Side-chain replacements in a minibinder against a sigma-70 factor

The target is a bacterial RNA polymerase sigma factor of the sigma-70 family: MFRKNDDRQSDEALMVLLQSGDAGAFDALYHRYSQRLLVYFLRMLGNDRDKADDFLQDLFLKVIDKGGQFRAEARFSTWIFTVAHNMCKNEYRRREVRKVIDPEADVEAVSVLDAGANPGIHEALDRQRFQSRLQQVLLTCDDNQRSAFILRFQEHLSIREISEIMDCSEGTTKSRLFYVTKKLGKALGEFNPQVNGVLHHAGK

The starting design is a minibinder of 77 residues: MKSDLKILIIIYVYFFLERNKPSILSEKEEREIARAVVKKVIEYYDDFDGDDGPFDFDELFDLAEKAAEQLLWKLKK

Predicted structure:
């Protein structure tokens, strides 16, 4: 179960076993997806760990509830990330409504990702700055653009799979990815190997 | 577009390394891997000299992942 080259035992077969009450099948699906989904929620929700944990729990409750209904689904991975995407979409819609009704009540948790240690000032700065800057830029994108990016870069899902998850055209998916990658390319230019190794004085 | 491509490859390499966590890889080694992967992938697309349209992310990621795996294997030796 802990090998992560998992094409041999399909997620769909595990869902069938879960439907018959096999707790081992649930554990296998949880191990395959829980960390990936937690990171997805953290990145979508601005590193709000309490909310990300709640979303993860709610997601797997839906897996249990829908175990009896899941059978002809094309791909479990597409389904579970569809649920995750929609949960985040509902959350951001809820935040927009709250902001209109009470602008002060919807203070989005602005957190710099500060979970890392400081092992050495040079090495810690490069990785920490990269991760912090990436998250900052993602938070400036709308939730659909942010989700498309994570599904593409973290989960390696195809354009077609992402379009299915987001219920949109492939053209829309490509446009969302184009916008977010242009924004990241601009904001993260200091991490370009040519900038880090050759050109440090262009902007200084 | 090629400047954007470099950054996209760096982003992908860091996501790949984050998920696959080589246990003793320093940030300097990660940066060297990212730089080497960027070079390999850019050289591939320069030779390919395709259109300016949206690039194929699946092809990009496959190239970057294979290059990263090869470099990680060599560092282990």
């Amino acid at each position: 179960m802990f090998r992560k080259n998992d094409d041999r035992q399909s997620d769909e077969a595990l869902m069938v076993l879960l439907q018959s009450g096999d707790a081992g099948a649930f554990d296998a699906l949880y191990h395959r997806y829980s960390q990936r989904l937690l990171v997805y929620f953290l990145r979508m929700l601005g590193n709000d760990r309490d909310k990300a944990d709640d979303f993860l729990q709610d997601l797997f409750l839906k897996v249990i509830d829908k175990g009896g209904q899941f059978r002809a689904e094309a791909r479990f991975s597409t389904w579970i990330f569809t649920v995750a995407h929609n949960m985040c979409k509902n959350e951001y819609r809820r935040r927009e409504v709250r902001k209109v009704i009470d602008p002060e009540a919807d203070v989005e948790a602005v957190s710099v990702l500060d979970a890392g240690a400081n092992p050495g000032i040079h090495e810690a700065l490069d990785r920490q700055r990269f991760q912090s800057r990436l998250q900052q830029v993602l938070l400036t994108c709308d939730d659909n653009q942010r989700s498309a990016f994570i599904l593409r870069f973290q989960e390696h899902l195809s354009i077609r799979e992402i379009s299915e998850i987001m219920d949109c055209s492939e053209g829309t998916t490509k446009s969302r990815l184009f916008y977010v990658t242009k924004k990241l390319g601009k904001a993260l230019g200091e991490f370009n190997p040519q900038v880090n190794g050759v050109l440090h004085h262009a902007g200084k | 577009m090629k400047s954007d491509l470099k950054i996209l490859i760096i982003i992908y390499v860091y996501f790949f390394l984050e998920r696959n966590k080589p246990s003793i890889l320093s940030e300097k080694e990660e940066r060297e891997i990212a730089r080497a992967v960027v070079k390999k992938v850019i050289e591939y697309y320069d030779d390919f000299d395709g259109d300016d349209g949206p690039f194929d992310f699946d092809e990009l990621f496959d190239l970057a992942e294979k290059a990263a795996e090869q470099l990680l294997w060599k560092l282990k030796k």

All structures and binding outcomes described here are computational predictions, not measurements.

The first variant changes binder phenylalanine 15 to leucine, proline 22 to isoleucine and leucine 60 to phenylalanine, and is expected to be a weaker binder than the starting design, which remains the incumbent. Of the original residues, only Phe15 in helix 1 steadily touches the target, at Arg43, Leu134, Phe149 and Gln154. Leucine may fill this site less well, but the variant cannot be placed reliably.

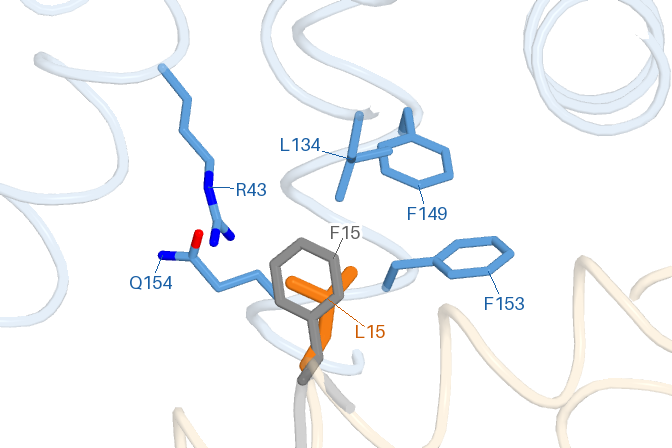
Phenylalanine 15 (gray) to leucine (orange), with target Arg43, Leu134, Phe149 and Gln154 in blue. In every panel, a dashed line is a polar contact in that particular model; the text counts only contacts that most of the models share.

Changing tyrosine 12 to aspartate, aspartate 52 to proline and aspartate 62 to asparagine is expected to give a stronger binder, the new incumbent. Tyr12 lies against target Phe153 and His156, whereas Asp12 hydrogen-bonds to His156, a plausible partner for a carboxylate. Binder helix 2 also gains contacts with target Leu125, Asp126 and Arg127. Positions 52 and 62 make no steady contact but could contribute indirectly.

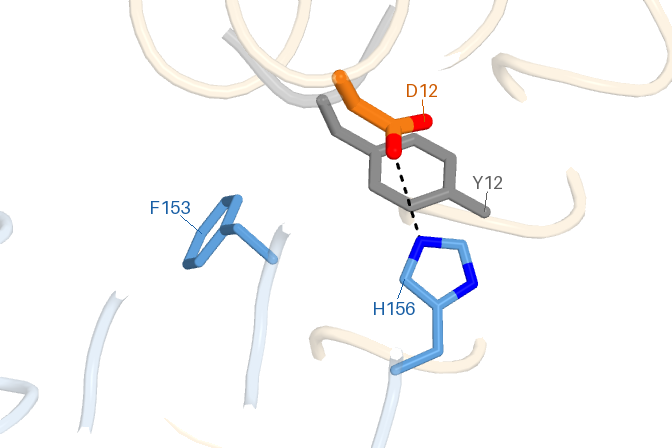
Tyrosine 12 to aspartate, beside target Phe153 and His156.

With aspartate 12 to valine, glutamate 27 to lysine and glutamate 65 to serine, a weaker binder is expected. Val12 touches target Phe153, but the hydrogen bonds from Asp12 and Glu65 to target His156 disappear, as does the contact of Glu27 with target Leu125. Depriving the histidine of its polar partners may be the cost.

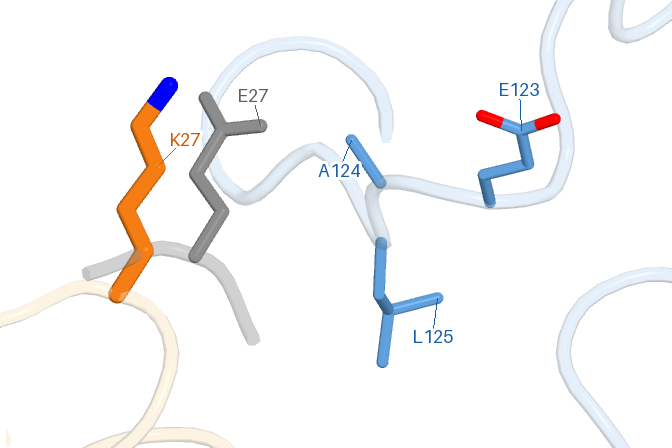
Glutamate 27 to lysine, with target Glu123, Ala124 and Leu125.

A variant combining phenylalanine 15 to valine, arginine 35 to glycine and phenylalanine 61 to asparagine is expected to be a much weaker binder. It has no dependable modelled placement. It removes both the Phe15 ring and that of Phe61, which rests on target Arg152, Phe153 and His156, while glycine may destabilize binder helix 2.

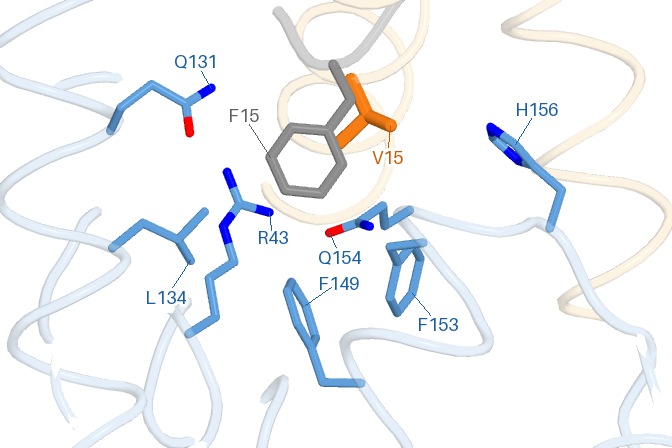
Phenylalanine 15 to valine, among target Arg43, Leu134, Phe149 and Phe153.

Isoleucine 11 to valine, arginine 35 to methionine and glutamate 65 to valine together are expected to make a weaker binder. Ile11 reaches target Phe130 and Phe149, while the shorter valine meets Phe149 and Phe153 as the binder shifts. Both hydrogen bonds to target His156 are again lost, so packing and polar losses may each contribute.

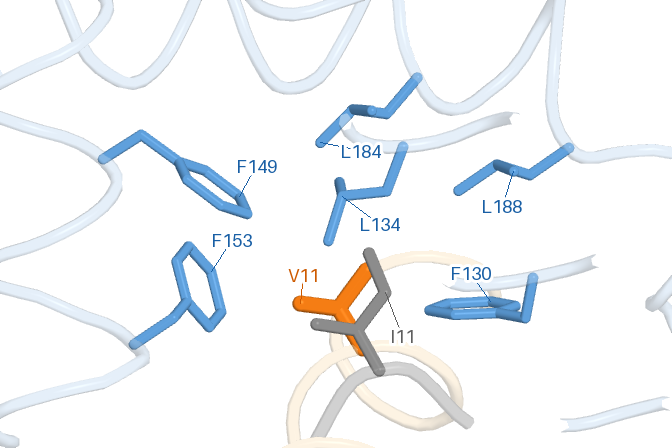
Isoleucine 11 to valine, with target Phe130, Phe149 and Phe153.

The replacements aspartate 4 to leucine, leucine 8 to phenylalanine and arginine 31 to alanine are expected to yield a much weaker binder. Leu4 gives up a salt bridge to target Lys182 and only grazes Thr181, and Ala31 loses target Asp126. Phe8 keeps leucine's target partners, Phe153 and Thr181, so the contacts do not readily explain so large a decline.

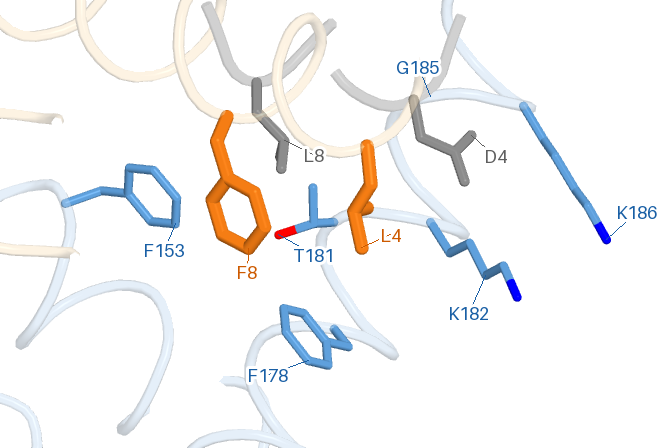
Aspartate 4 to leucine and leucine 8 to phenylalanine, near target Phe153, Thr181 and Lys182.

Changing arginine 19 to serine, phenylalanine 57 to glutamine and phenylalanine 61 to glutamine is expected to produce a weaker binder. The two rings in helix 3 cover target Arg152 and Phe153. In the shifted complex, Gln57 touches target His156, while Ser19 and Gln61 have no steady partner. Polar amides are probably poor substitutes beside this aromatic patch.

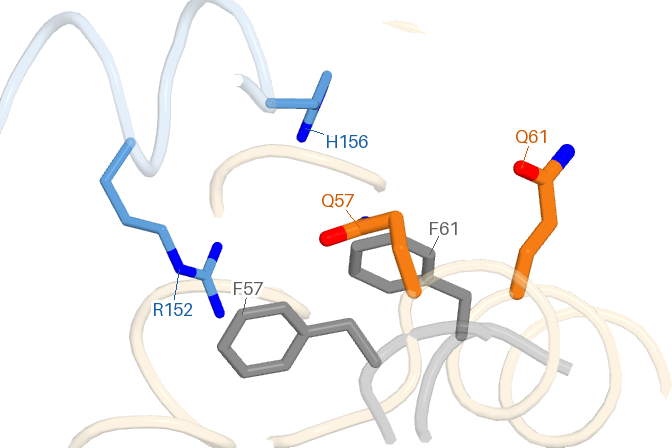
Phenylalanines 57 and 61 to glutamine, with target Arg152 and His156 and the old binder superimposed on the new pose.

The variant with glutamate 27 to lysine, phenylalanine 57 to tryptophan and phenylalanine 61 to leucine is expected to bind about as well as the incumbent, which is kept. All three positions lose their target contacts, but the binder shifts, bringing Ile10 onto target Asn192 and Tyr14 onto target Gln131. These gains may compensate, suggesting that neither phenylalanine is indispensable.

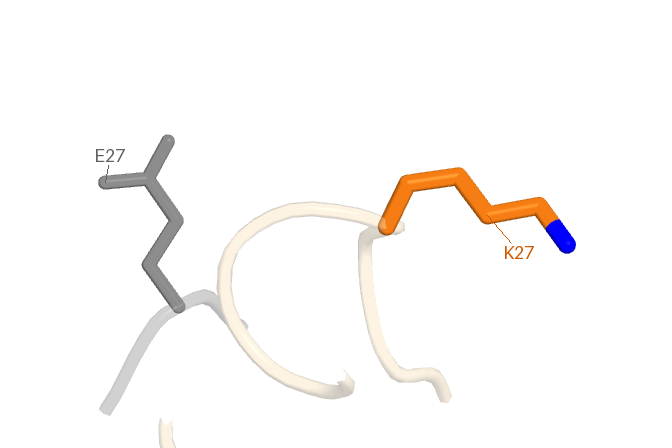
Glutamate 27 to lysine, with the old binder overlaid on the new pose and no target residue close enough to draw.

For leucine 8 to glutamate, phenylalanine 57 to methionine and phenylalanine 61 to methionine, the expectation is a weaker binder. The binder moves, and neither methionine holds a target contact. Glu8 retains target Phe153 but loses Thr181, and a carboxylate on this largely nonpolar surface probably pays for shedding its water.

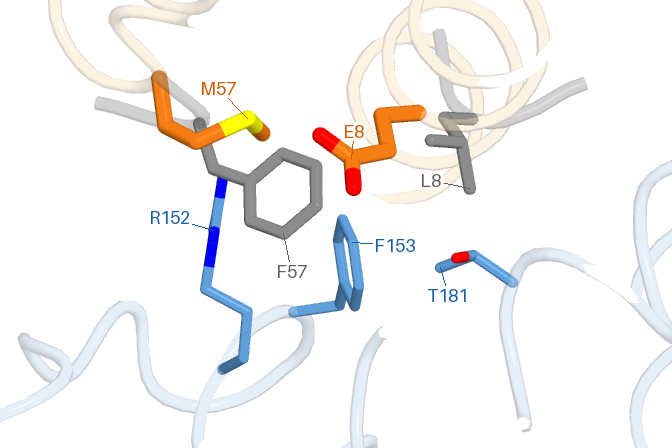
Phenylalanine 57 to methionine and leucine 8 to glutamate, with target Arg152, Phe153 and Thr181.

A variant carrying aspartate 4 to isoleucine, isoleucine 10 to glutamine and glutamate 27 to lysine is expected to be a stronger binder and becomes the incumbent. Ile4 exchanges the salt bridge with target Lys182 for packing against Gly185. Gln10 loses target Pro193 but keeps Phe130 and hydrogen-bonds to the Phe191 backbone, so it may help by both packing and bonding. Lys27 leaves target Leu125 and merely brushes Glu123.

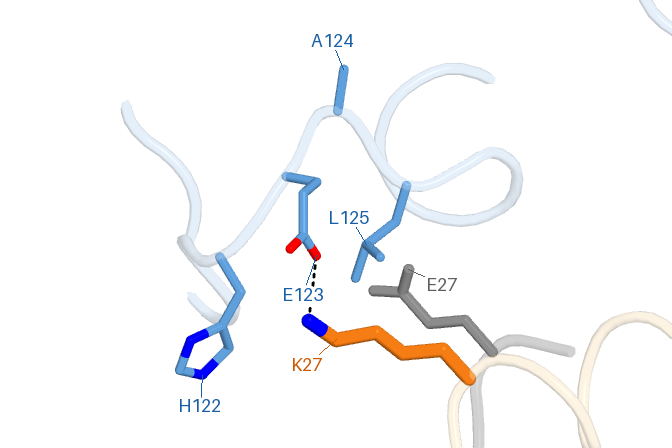
Glutamate 27 to lysine, alongside target His122, Glu123, Ala124 and Leu125.

Arginine 19 to phenylalanine, glutamate 30 to phenylalanine and aspartate 58 to asparagine are expected to make a much weaker binder. No reliable complex emerges. In the incumbent, Arg19 hydrogen-bonds to the backbone of target Gln154, and Glu30 and Asp58 form salt bridges with target Arg127 and Arg152, respectively. Removing these polar links together is a likely cause.

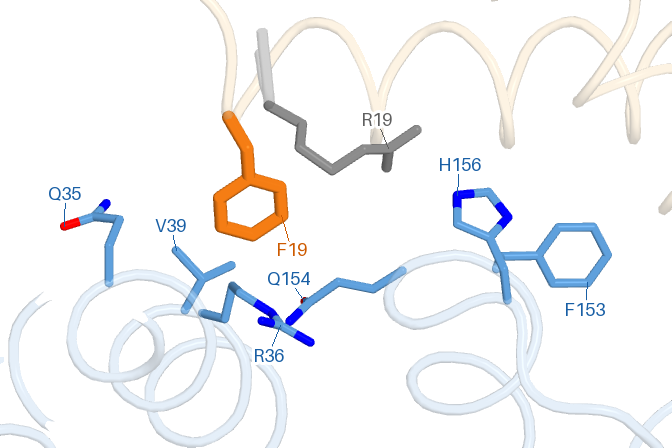
Arginine 19 to phenylalanine, near target Arg36, Gln154 and His156.

With lysine 6 to histidine, isoleucine 11 to tyrosine and arginine 19 to asparagine, the design is expected to be a much weaker binder. Its position on the target is uncertain. Ile11 nestles among target Phe130, Leu134 and Phe149, where tyrosine may be too large and polar. The contacts of Lys6 with target Asn192 and Arg19 with target Gln154 are also at risk.

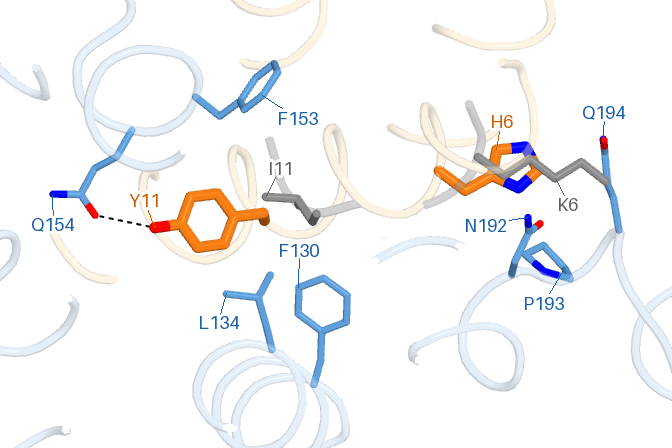
Isoleucine 11 to tyrosine and lysine 6 to histidine, with target Phe130, Leu134 and Asn192.

Changing arginine 19 to tyrosine, lysine 27 to phenylalanine and phenylalanine 57 to tyrosine is expected to give a much weaker binder. Tyr19 still hydrogen-bonds to target Gln154, Phe27 gains target Asp126, Arg127 and Phe130, and Tyr57 keeps target Phe153 but not Arg152. However, the binder shifts, separating Gln10 from the target Phe191 backbone and Ile11 from target Phe130. These losses may outweigh the new packing.

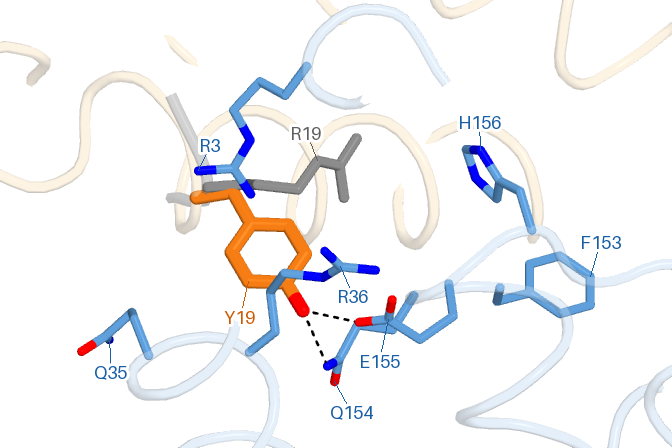
Arginine 19 to tyrosine, beside target Gln35, Arg36 and Gln154.

The combination of alanine 34 to isoleucine, glycine 50 to isoleucine and phenylalanine 57 to tryptophan is expected to be a stronger binder and is carried forward. Trp57 gives up target Arg152 and Phe153, and positions 34 and 50 remain without steady partners, so local contacts do not explain the gain. The binder sits differently on the target, which suggests an indirect effect.

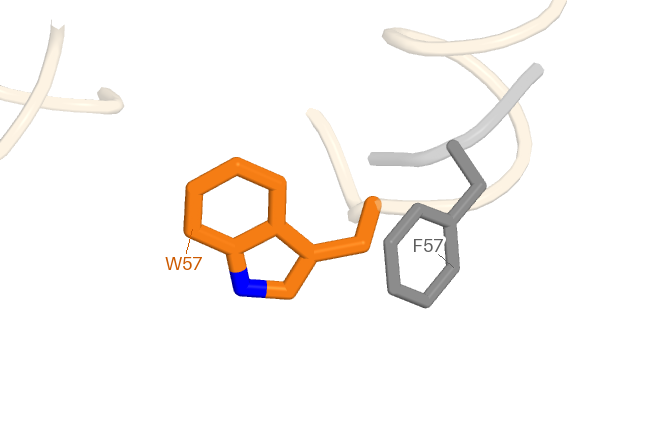
Phenylalanine 57 to tryptophan, with the old binder overlaid on the new pose and no target residue within drawing range.

Leucine 8 to alanine, isoleucine 11 to threonine and isoleucine 24 to glycine are expected to yield a much weaker binder. The variant cannot be positioned with confidence. Leu8 covers target Phe153 and Thr181, and Ile11 meets target Phe149, Phe153 and Leu184, so smaller or more polar side chains probably leave this surface poorly filled. Binder Ile24, in a loop, has no steady contact.

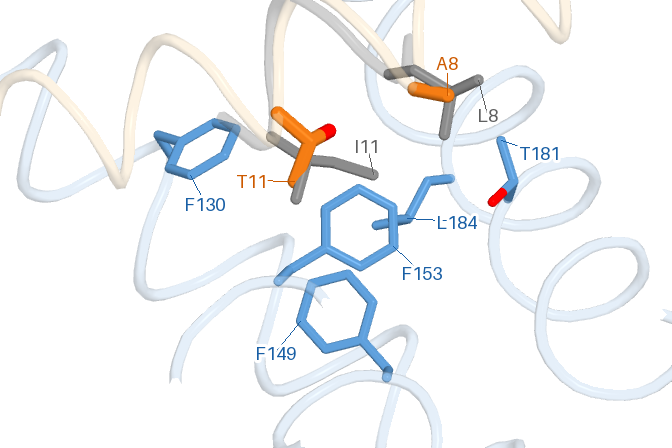
Isoleucine 11 to threonine and leucine 8 to alanine, with target Phe149, Phe153, Thr181 and Leu184.

The best design carries the new residues Ile4, Gln10, Asp12, Lys27, Ile34, Ile50, Pro52, Trp57 and Asn62. It has a confidently modelled interface and is expected to be a much stronger binder than the starting design: MKSILKILIQIDVYFFLERNKPSILSKKEEREIIRAVVKKVIEYYDDFDIDPGPFDWDELFNLAEKAAEQLLWKLKK

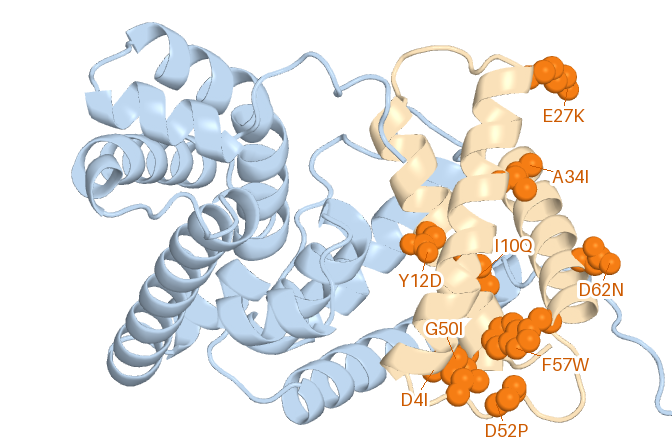
The final complex, with the target pale blue, the binder pale orange and side chains that differ from the start as orange spheres.

The predictions favor a binder whose first helix presents a hydrophobic face. Ile4, Ile7 and Leu8 follow the target helix spanning Phe178 to Leu188, while Ile11, Tyr14 and Phe15 cover target Phe130, Leu134, Phe149 and Phe153. Medium-sized aliphatic side chains appear to suit positions 8 and 11, and an aromatic ring position 15. Polar residues border this face, with Gln10 now hydrogen-bonding to target Asn192 and Glu18 pairing with target Arg43. Asp12 now rests on target Phe153, so its earlier hydrogen bond seems dispensable.

In the final arrangement, acidic Glu43 and Asp47 pair with target Arg152, and Asp49 with target Lys174. Aromatic Tyr44 and Phe48 cover target Phe153, Leu177 and Phe178. From helix 3, Leu71 and Leu75 meet target Phe191, and Lys74 pairs with target Asp126.

The predictions disfavor shrinking Phe15, altering the size or polarity of Leu8 and Ile11, removing several polar links at once, and placing aromatic residues at binder position 19. Because every variant combines replacements, each of these preferences remains an inference.